Side-chain edits in a nanobody directed at a PqqD family protein

The starting design was a 116-residue nanobody (VHH) modelled against a PqqD family protein from Eubacteriales. All structures and binding outcomes here are predictions, and experiments might show otherwise.

Target sequence: MHMPNCFYIDGVKSLIFRQEENCYITFDPINLEFIRLNYIGAEILYCISLNMSYDKMVDYFIEKYCIESDIVKKDIIQFLDGYSCNVLIQEKLSELNFNTILGINI

Starting nanobody: EVQLVESGGGLVQAGGSLRLSCAASGSISSILLMGWYRQAPGKQRVVVASIDGDGDTYYSNSVKGRFTISRDNAKNTVYLQMNSLKPEDTAVYYCWLWDSDNDKYWGQGTQVTVSS

Numbering is sequential along each chain and follows no antibody scheme. The nanobody sat on a mostly helical surface. In CDR3, W98 lay against target K56, D59 and Y60, while W96, W98 and K104 converged on target E63, and N102 reached target L50 and K56. CDR1 residue L33 touched target Y60 and K64. From CDR2, S50, D52 and Y58 also met K64, and D54 bonded to target H2. Framework residue V47 rested against target E63 and C66. Every edit below was made in the nanobody.

Candidate 1 was D103->Y + K104->D, both in CDR3. D103 had grazed target K56, and K104 had formed a salt bridge with target E63. The pair was predicted to reduce affinity greatly and was dropped. No reliable pose emerged. Placing an acid opposite E63 probably turned attraction into repulsion, although the two edits were not separated.

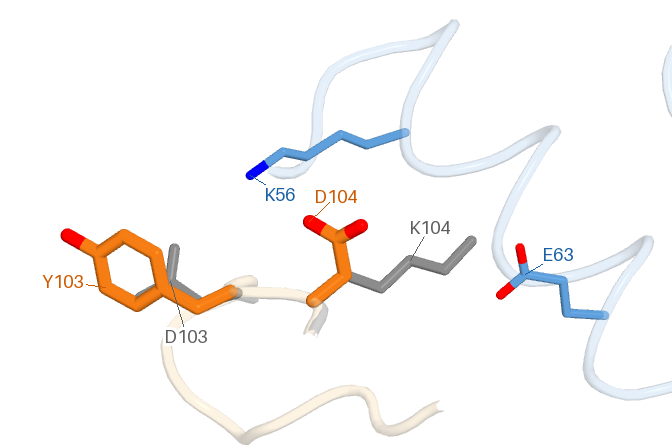
D103->Y + K104->D laid onto the earlier pose near target K56 and E63, with old side chains gray, new ones orange and target residues blue. Dashes in these pictures mark polar contacts in a single prediction; the text follows the consensus of the predictions, so the two can differ.

Candidate 2 was S30->R + N102->Y. S30, in CDR1, had no steady contact, while N102 hydrogen-bonded to the backbone of target L50 and, through its own backbone, to K56. With both edits, binding was expected to increase, and this became the running best. Y102 kept the K56 bond and settled among target Y46, L50, M52 and Y60, whereas R30 only brushed H2. Nanobody D54 moved from H2 to the backbone of target M1. Burial of the ring in a largely nonpolar patch plausibly helped, but this candidate could not divide the credit.

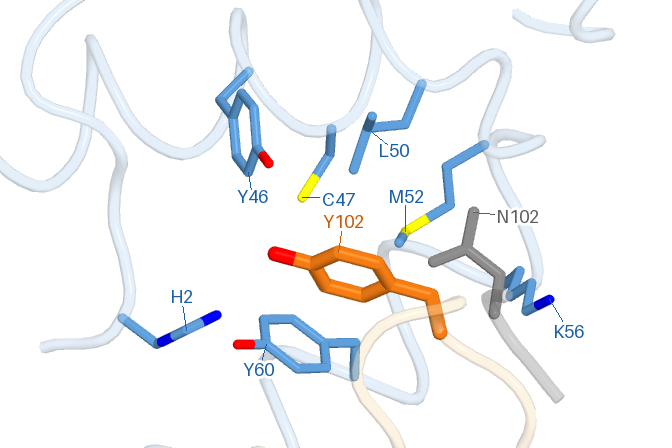
N102->Y with target H2, Y46, C47, L50, M52, K56 and Y60.

Candidate 3 was S50->R. The CDR2 serine had rested against target K64 and hydrogen-bonded to its backbone. The complex was predicted to form far less readily, so serine stayed. R50 kept the hydrogen bond, but nanobody V47 lost target I62 and C66, and D54 lost M1. A long, positive side chain beside a lysine may have pushed the surfaces apart.

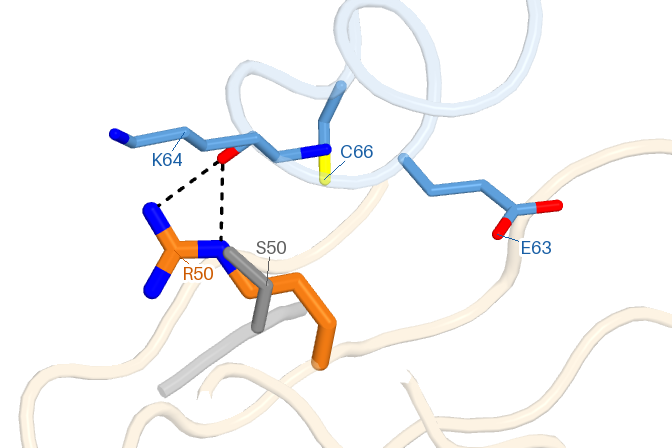
S50->R with target E63, K64 and C66.

Candidate 4 was L33->P, at a CDR1 leucine lying against target Y60 and K64. Computed affinity was neither appreciably raised nor lowered, and leucine was retained. Proline touched the same residues, suggesting that a compact nonpolar side chain sufficed.

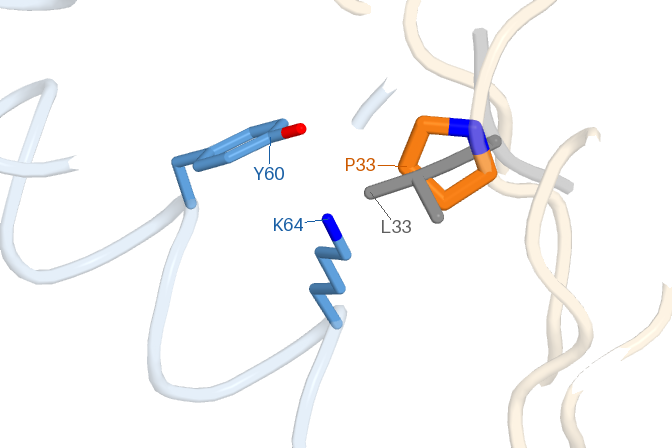
L33->P with target Y60 and K64.

Candidate 5, Y102->K, replaced the ring seated among target Y46, L50, M52 and Y60. It was predicted to bind much more loosely and was discarded. Lysine kept M52 and the K56 bond, and hydrogen-bonded to the L50 backbone, but left Y46 and Y60. New links from nanobody D52 to target K64 and from D54 to H2 did not compensate. A flexible, charged chain was probably a poor filling for a nonpolar site near K56.

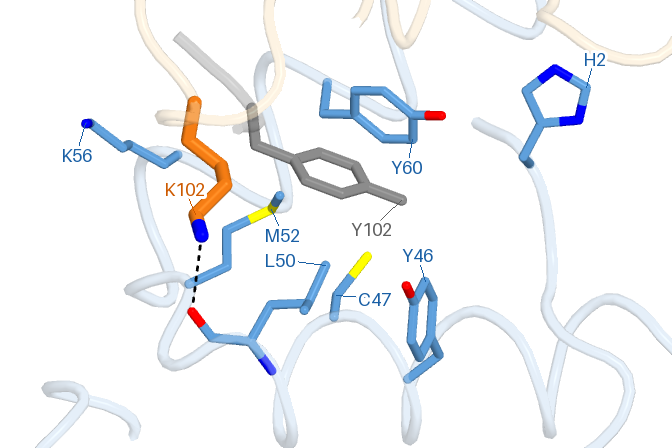
Y102->K with target H2, Y46, C47, L50, M52, K56 and Y60.

Candidate 6 was D101->G, at a CDR3 position with no steady target contact. The model classed it as affinity-enhancing, and it became the running best. Glycine made no steady contact either, so contacts did not explain the gain. Its backbone freedom may have eased the loop conformation beside Y102.

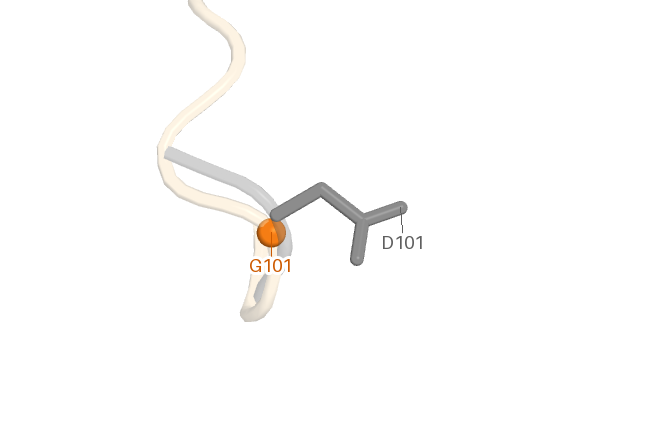
D101->G, with no target residue close enough to be drawn.

Candidate 7 was L32->I, in CDR1, where leucine had touched target H2. Binding was expected to rise above that of the running best, and the edit was carried forward. Isoleucine reached both H2 and Y60, and nanobody R30 and Y102 also closed against H2, although W98 lost target D59. The differently branched side chain seemed to fit more snugly between the target's N-terminus and the Y60 helix.

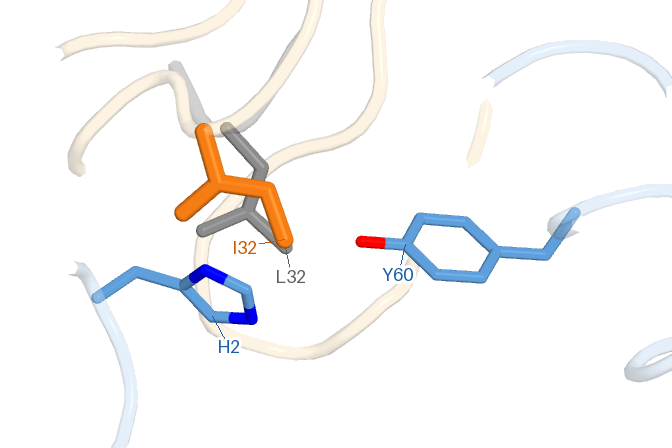
L32->I with target H2 and Y60.

Candidate 8 was S100->E, at a CDR3 serine lacking any steady partner on the target. The modelled complex formed about as readily as before, and the edit was not kept. Glutamate found no partner either, so its charge presumably stayed in solvent.

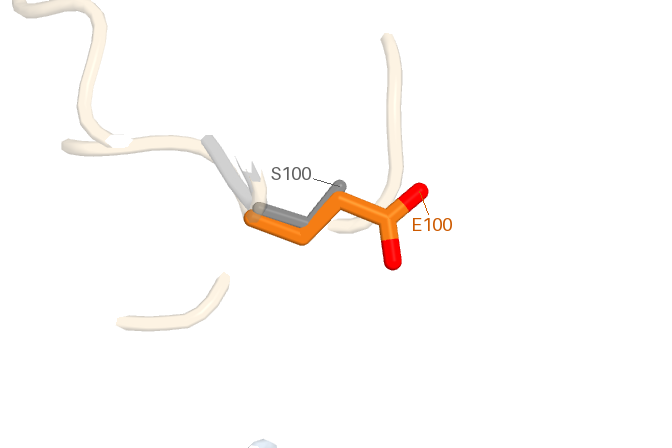
S100->E, with no target residue near enough to be drawn.

Candidate 9 was Y102->Q. By then the tyrosine hydrogen-bonded to target H2 and E43, touched H2, Y46, C47, L50, M52 and Y60, and kept its backbone bond to K56. Predicted affinity was lowered, and tyrosine remained. Glutamine held only M52, the L50 backbone and K56. Nanobody R30 and I32 lost H2, while D54 switched from M1 to H2 and D52 paired with target K64. As with lysine, polar contacts apparently could not replace a buried ring.

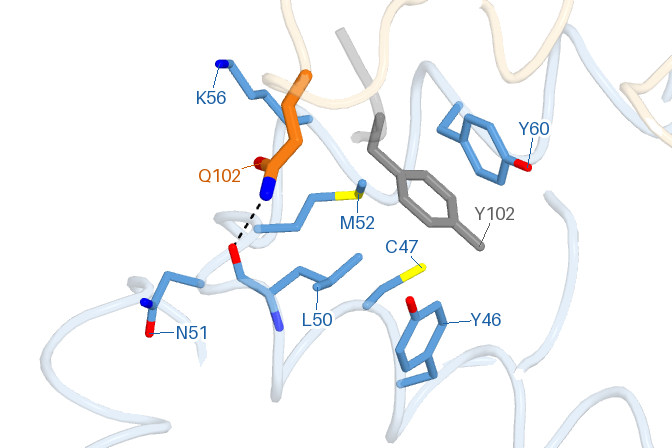
Y102->Q with target Y46, C47, L50, N51, M52, K56 and Y60.

Candidate 10 combined S50->D + Y58->R in CDR2. S50 had bonded to the backbone of target K64, and Y58 now lay against Y65 and C66. This nanobody was predicted to bind far more loosely than the running best and was set aside. It had no dependable pose, leaving no contacts from which to assign blame to either edit.

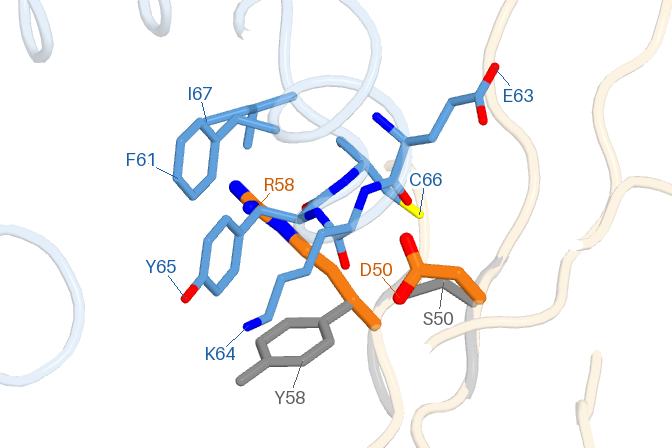
S50->D + Y58->R laid onto the earlier pose, with target F61, E63, K64, Y65, C66 and I67.

Candidate 11 was I32->W + Y58->R. I32 had touched target H2 and Y60, and Y58 had touched Y65 and C66. The predicted effect was a reduction in affinity, and neither edit was kept. Both new residues held the old partners, W32 added a hydrogen bond to Y60, and nanobody S50 added one to the backbone of target E63, but R30 lost H2. Crowding at position 32 or loss of the ring at 58 could have been responsible, and the contacts did not say which.

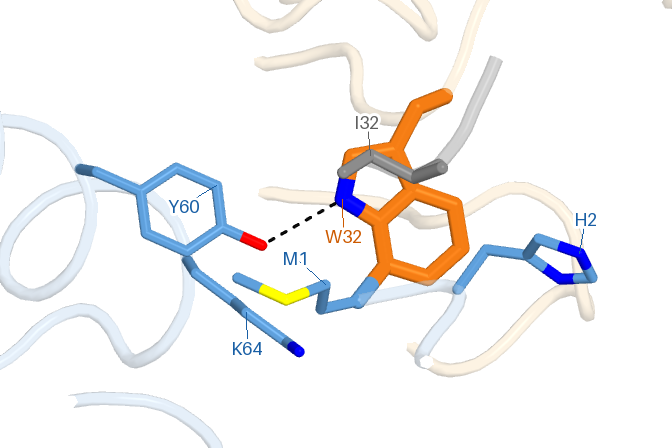
I32->W with target M1, H2, Y60 and K64.

Candidate 12 was D103->E, where the aspartate now formed a salt bridge with target K56. Binding was expected to stay about level, and aspartate was retained. Glutamate preserved the bridge, although nanobody Y102 eased away from target H2. The flexible lysine could apparently pair with an acid of either length.

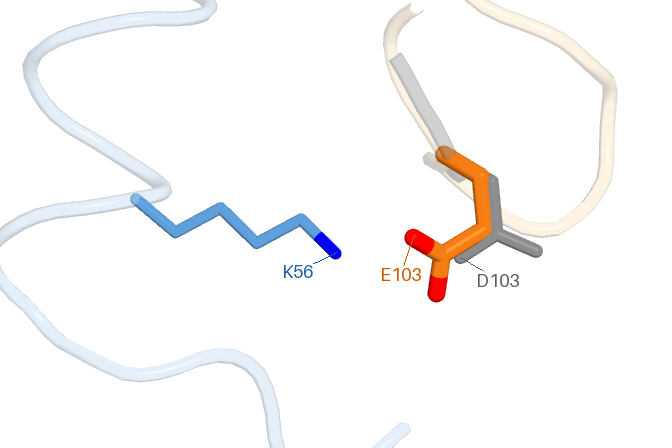
D103->E with target K56.

Candidate 13, Y58->W, enlarged the ring lying against target Y65 and C66. The complex was predicted to form about as readily, leaving the running best unchanged. Tryptophan kept Y65 and traded C66 for K64, and nanobody Y102 again loosened against H2. Either aromatic residue seemed able to cover this surface.

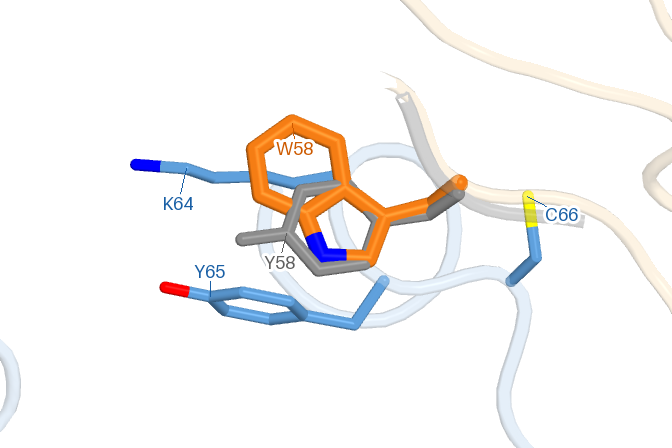
Y58->W with target K64, Y65 and C66.

Candidate 14 was R30->K, at the CDR1 arginine resting against target H2. Modelled affinity moved neither up nor down to any clear degree, and arginine stayed. Lysine made no steady contact, which suggested that the arginine's contact with H2 contributed little.

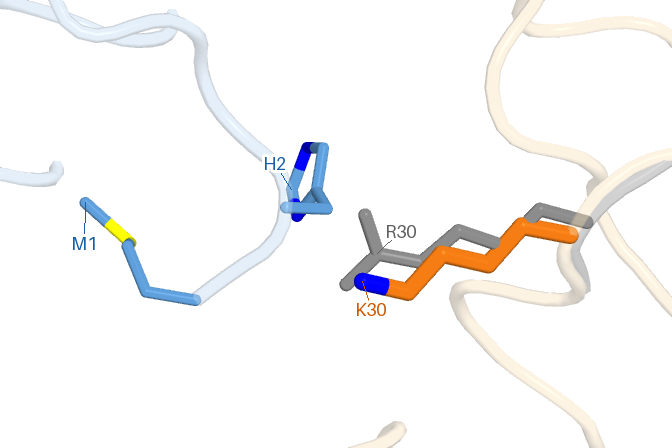
R30->K with target M1 and H2.

Candidate 15 was I32->R + Y102->N. I32 had spanned target H2 and Y60, and Y102 had filled the site around Y46, L50 and M52. It was predicted to bind more loosely and was not pursued. R32 lay against Y60 and hydrogen-bonded to it but left H2. N102 retained L50, M52 and K56 while giving up H2, E43, Y46, C47 and Y60. The loss agreed with the other replacements of Y102, though R32 may have shared in it.

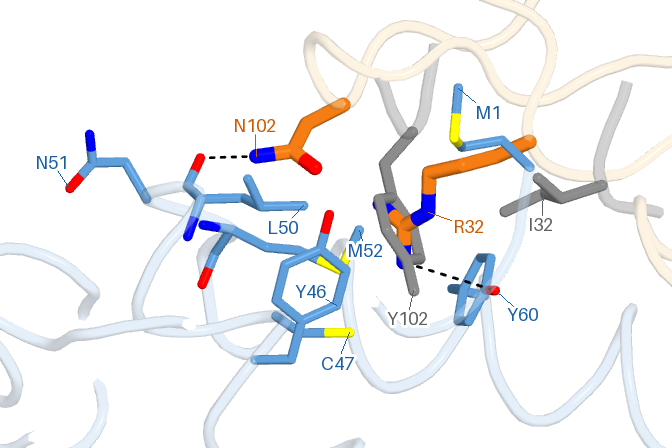
I32->R + Y102->N with target M1, Y46, C47, L50, N51, M52 and Y60.

Candidate 16 was D54->S, at the CDR2 aspartate hydrogen-bonded to the backbone of target M1. It was computed to be roughly affinity-neutral and was not adopted. Serine made the same bond, while nanobody Y102 lost some contact with H2. The negative charge appeared dispensable.

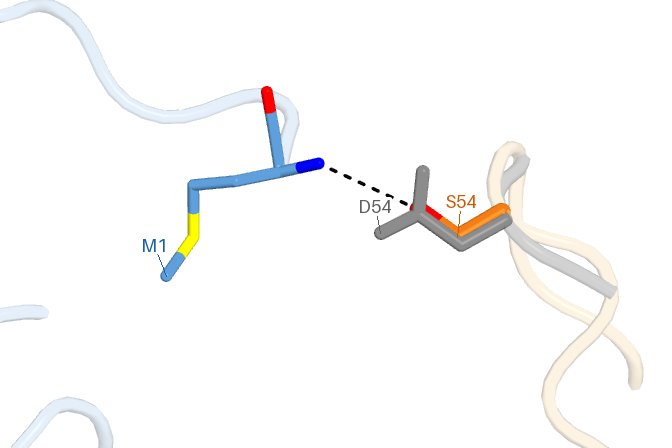
D54->S with target M1.

Candidate 17 was Y58->D + Y102->D, replacing the ring beside target Y65 and C66 and the ring among Y46, L50, M52 and Y60. Binding was expected to fall steeply, and both tyrosines were kept. D58 touched only Y65. D102 engaged only K56, forming a salt bridge as nanobody D103 lost its own. Nanobody I32 and D54 left the target's N-terminus, while L33 and Y37 met target E63, indicating a shifted pose. Lost aromatic burial was the likely cause, though the share of each edit was unknown.

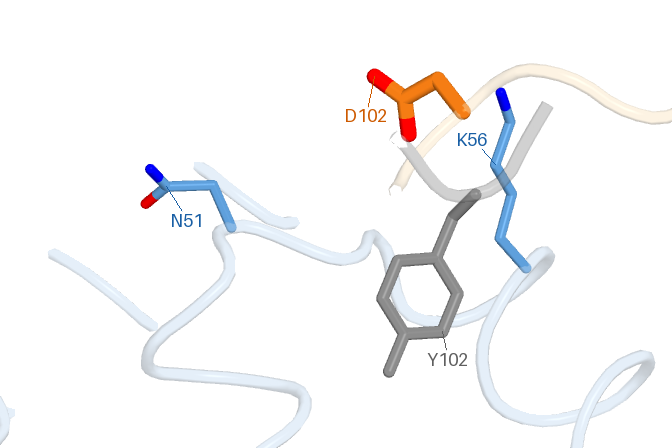
Y102->D with target N51 and K56, the old nanobody laid onto the new pose.

Candidate 18, D54->A, removed the side chain that bonded to the backbone of target M1. Predicted ease of complex formation was about the same, and aspartate remained. Alanine only skimmed M1, so the hydrogen bond itself seemed to matter little.

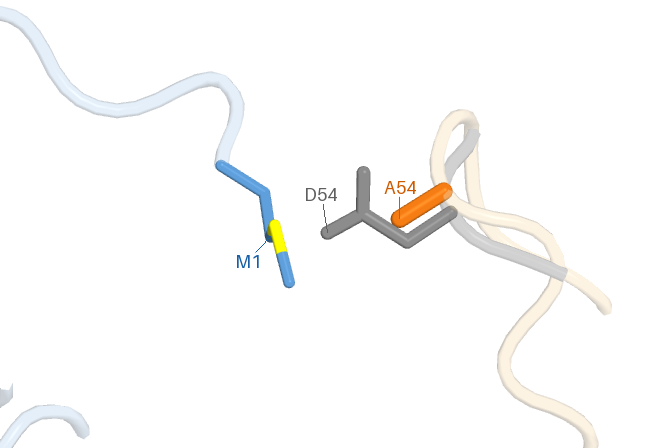
D54->A with target M1.

Candidate 19 was S50->D alone, at the serine tucked against target K64 and bonded to its backbone. Predicted affinity was sharply lowered, and the edit was rejected. No credible pose was found, so this edit could by itself account for candidate 10. Since arginine had also fared badly, the site probably lacked room for a larger, charged group. Aspartate would also have faced a backbone carbonyl and the nearby target E63.

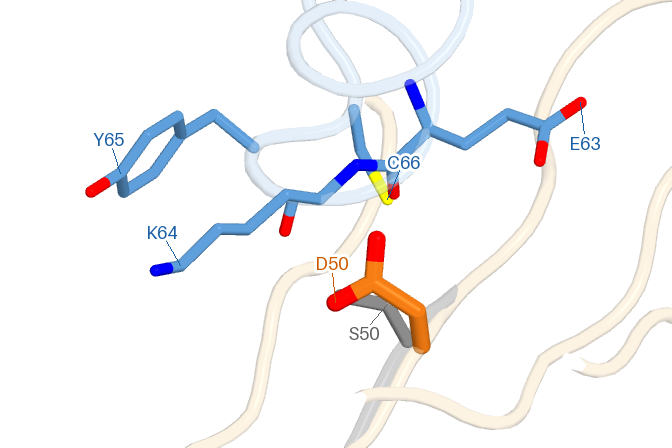
S50->D laid onto the earlier pose, with target E63, K64, Y65 and C66.

The best design overall was candidate 7, carrying S30->R + L32->I + D101->G + N102->Y. It was predicted to bind far better than the starting design, with a confidently modelled interface.

Final nanobody: EVQLVESGGGLVQAGGSLRLSCAASGSISRIILMGWYRQAPGKQRVVVASIDGDGDTYYSNSVKGRFTISRDNAKNTVYLQMNSLKPEDTAVYYCWLWDSGYDKYWGQGTQVTVSS

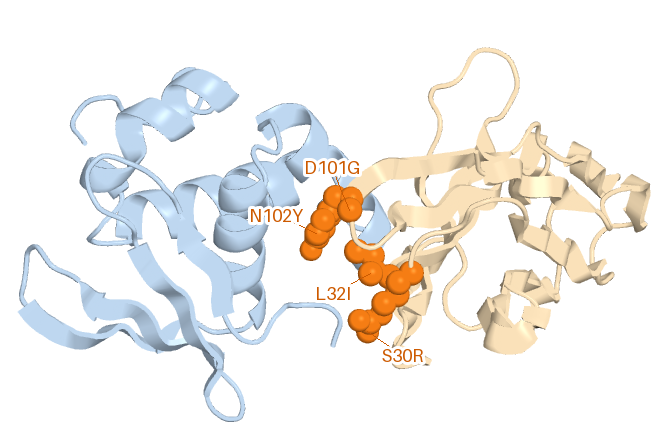
The whole final complex, with the target pale blue, the nanobody pale orange and side chains differing from the start as orange spheres.

Against this target, the predictions favored tyrosine at nanobody position 102, with its ring among target Y46, C47, L50, M52 and Y60 and hydrogen bonds to H2 and E43. They also favored a small, neutral serine at 50 against the K64 backbone, isoleucine at 32 between H2 and Y60, and glycine at 101. Along the helix, the better designs paired an acid at 103 with target K56 and lysine at 104 with E63, and kept an aromatic residue at 58 beside Y65. V47, W96 and W98 lay against this stretch too, but were never varied. Positions 30, 33, 54 and 100 tolerated the replacements tried. The predictions argued most clearly against a charged residue at 50 and a non-aromatic polar or charged one at 102. On the weaker evidence of paired edits, they also discouraged an acid at 104, tryptophan or arginine at 32, and a charge at 58.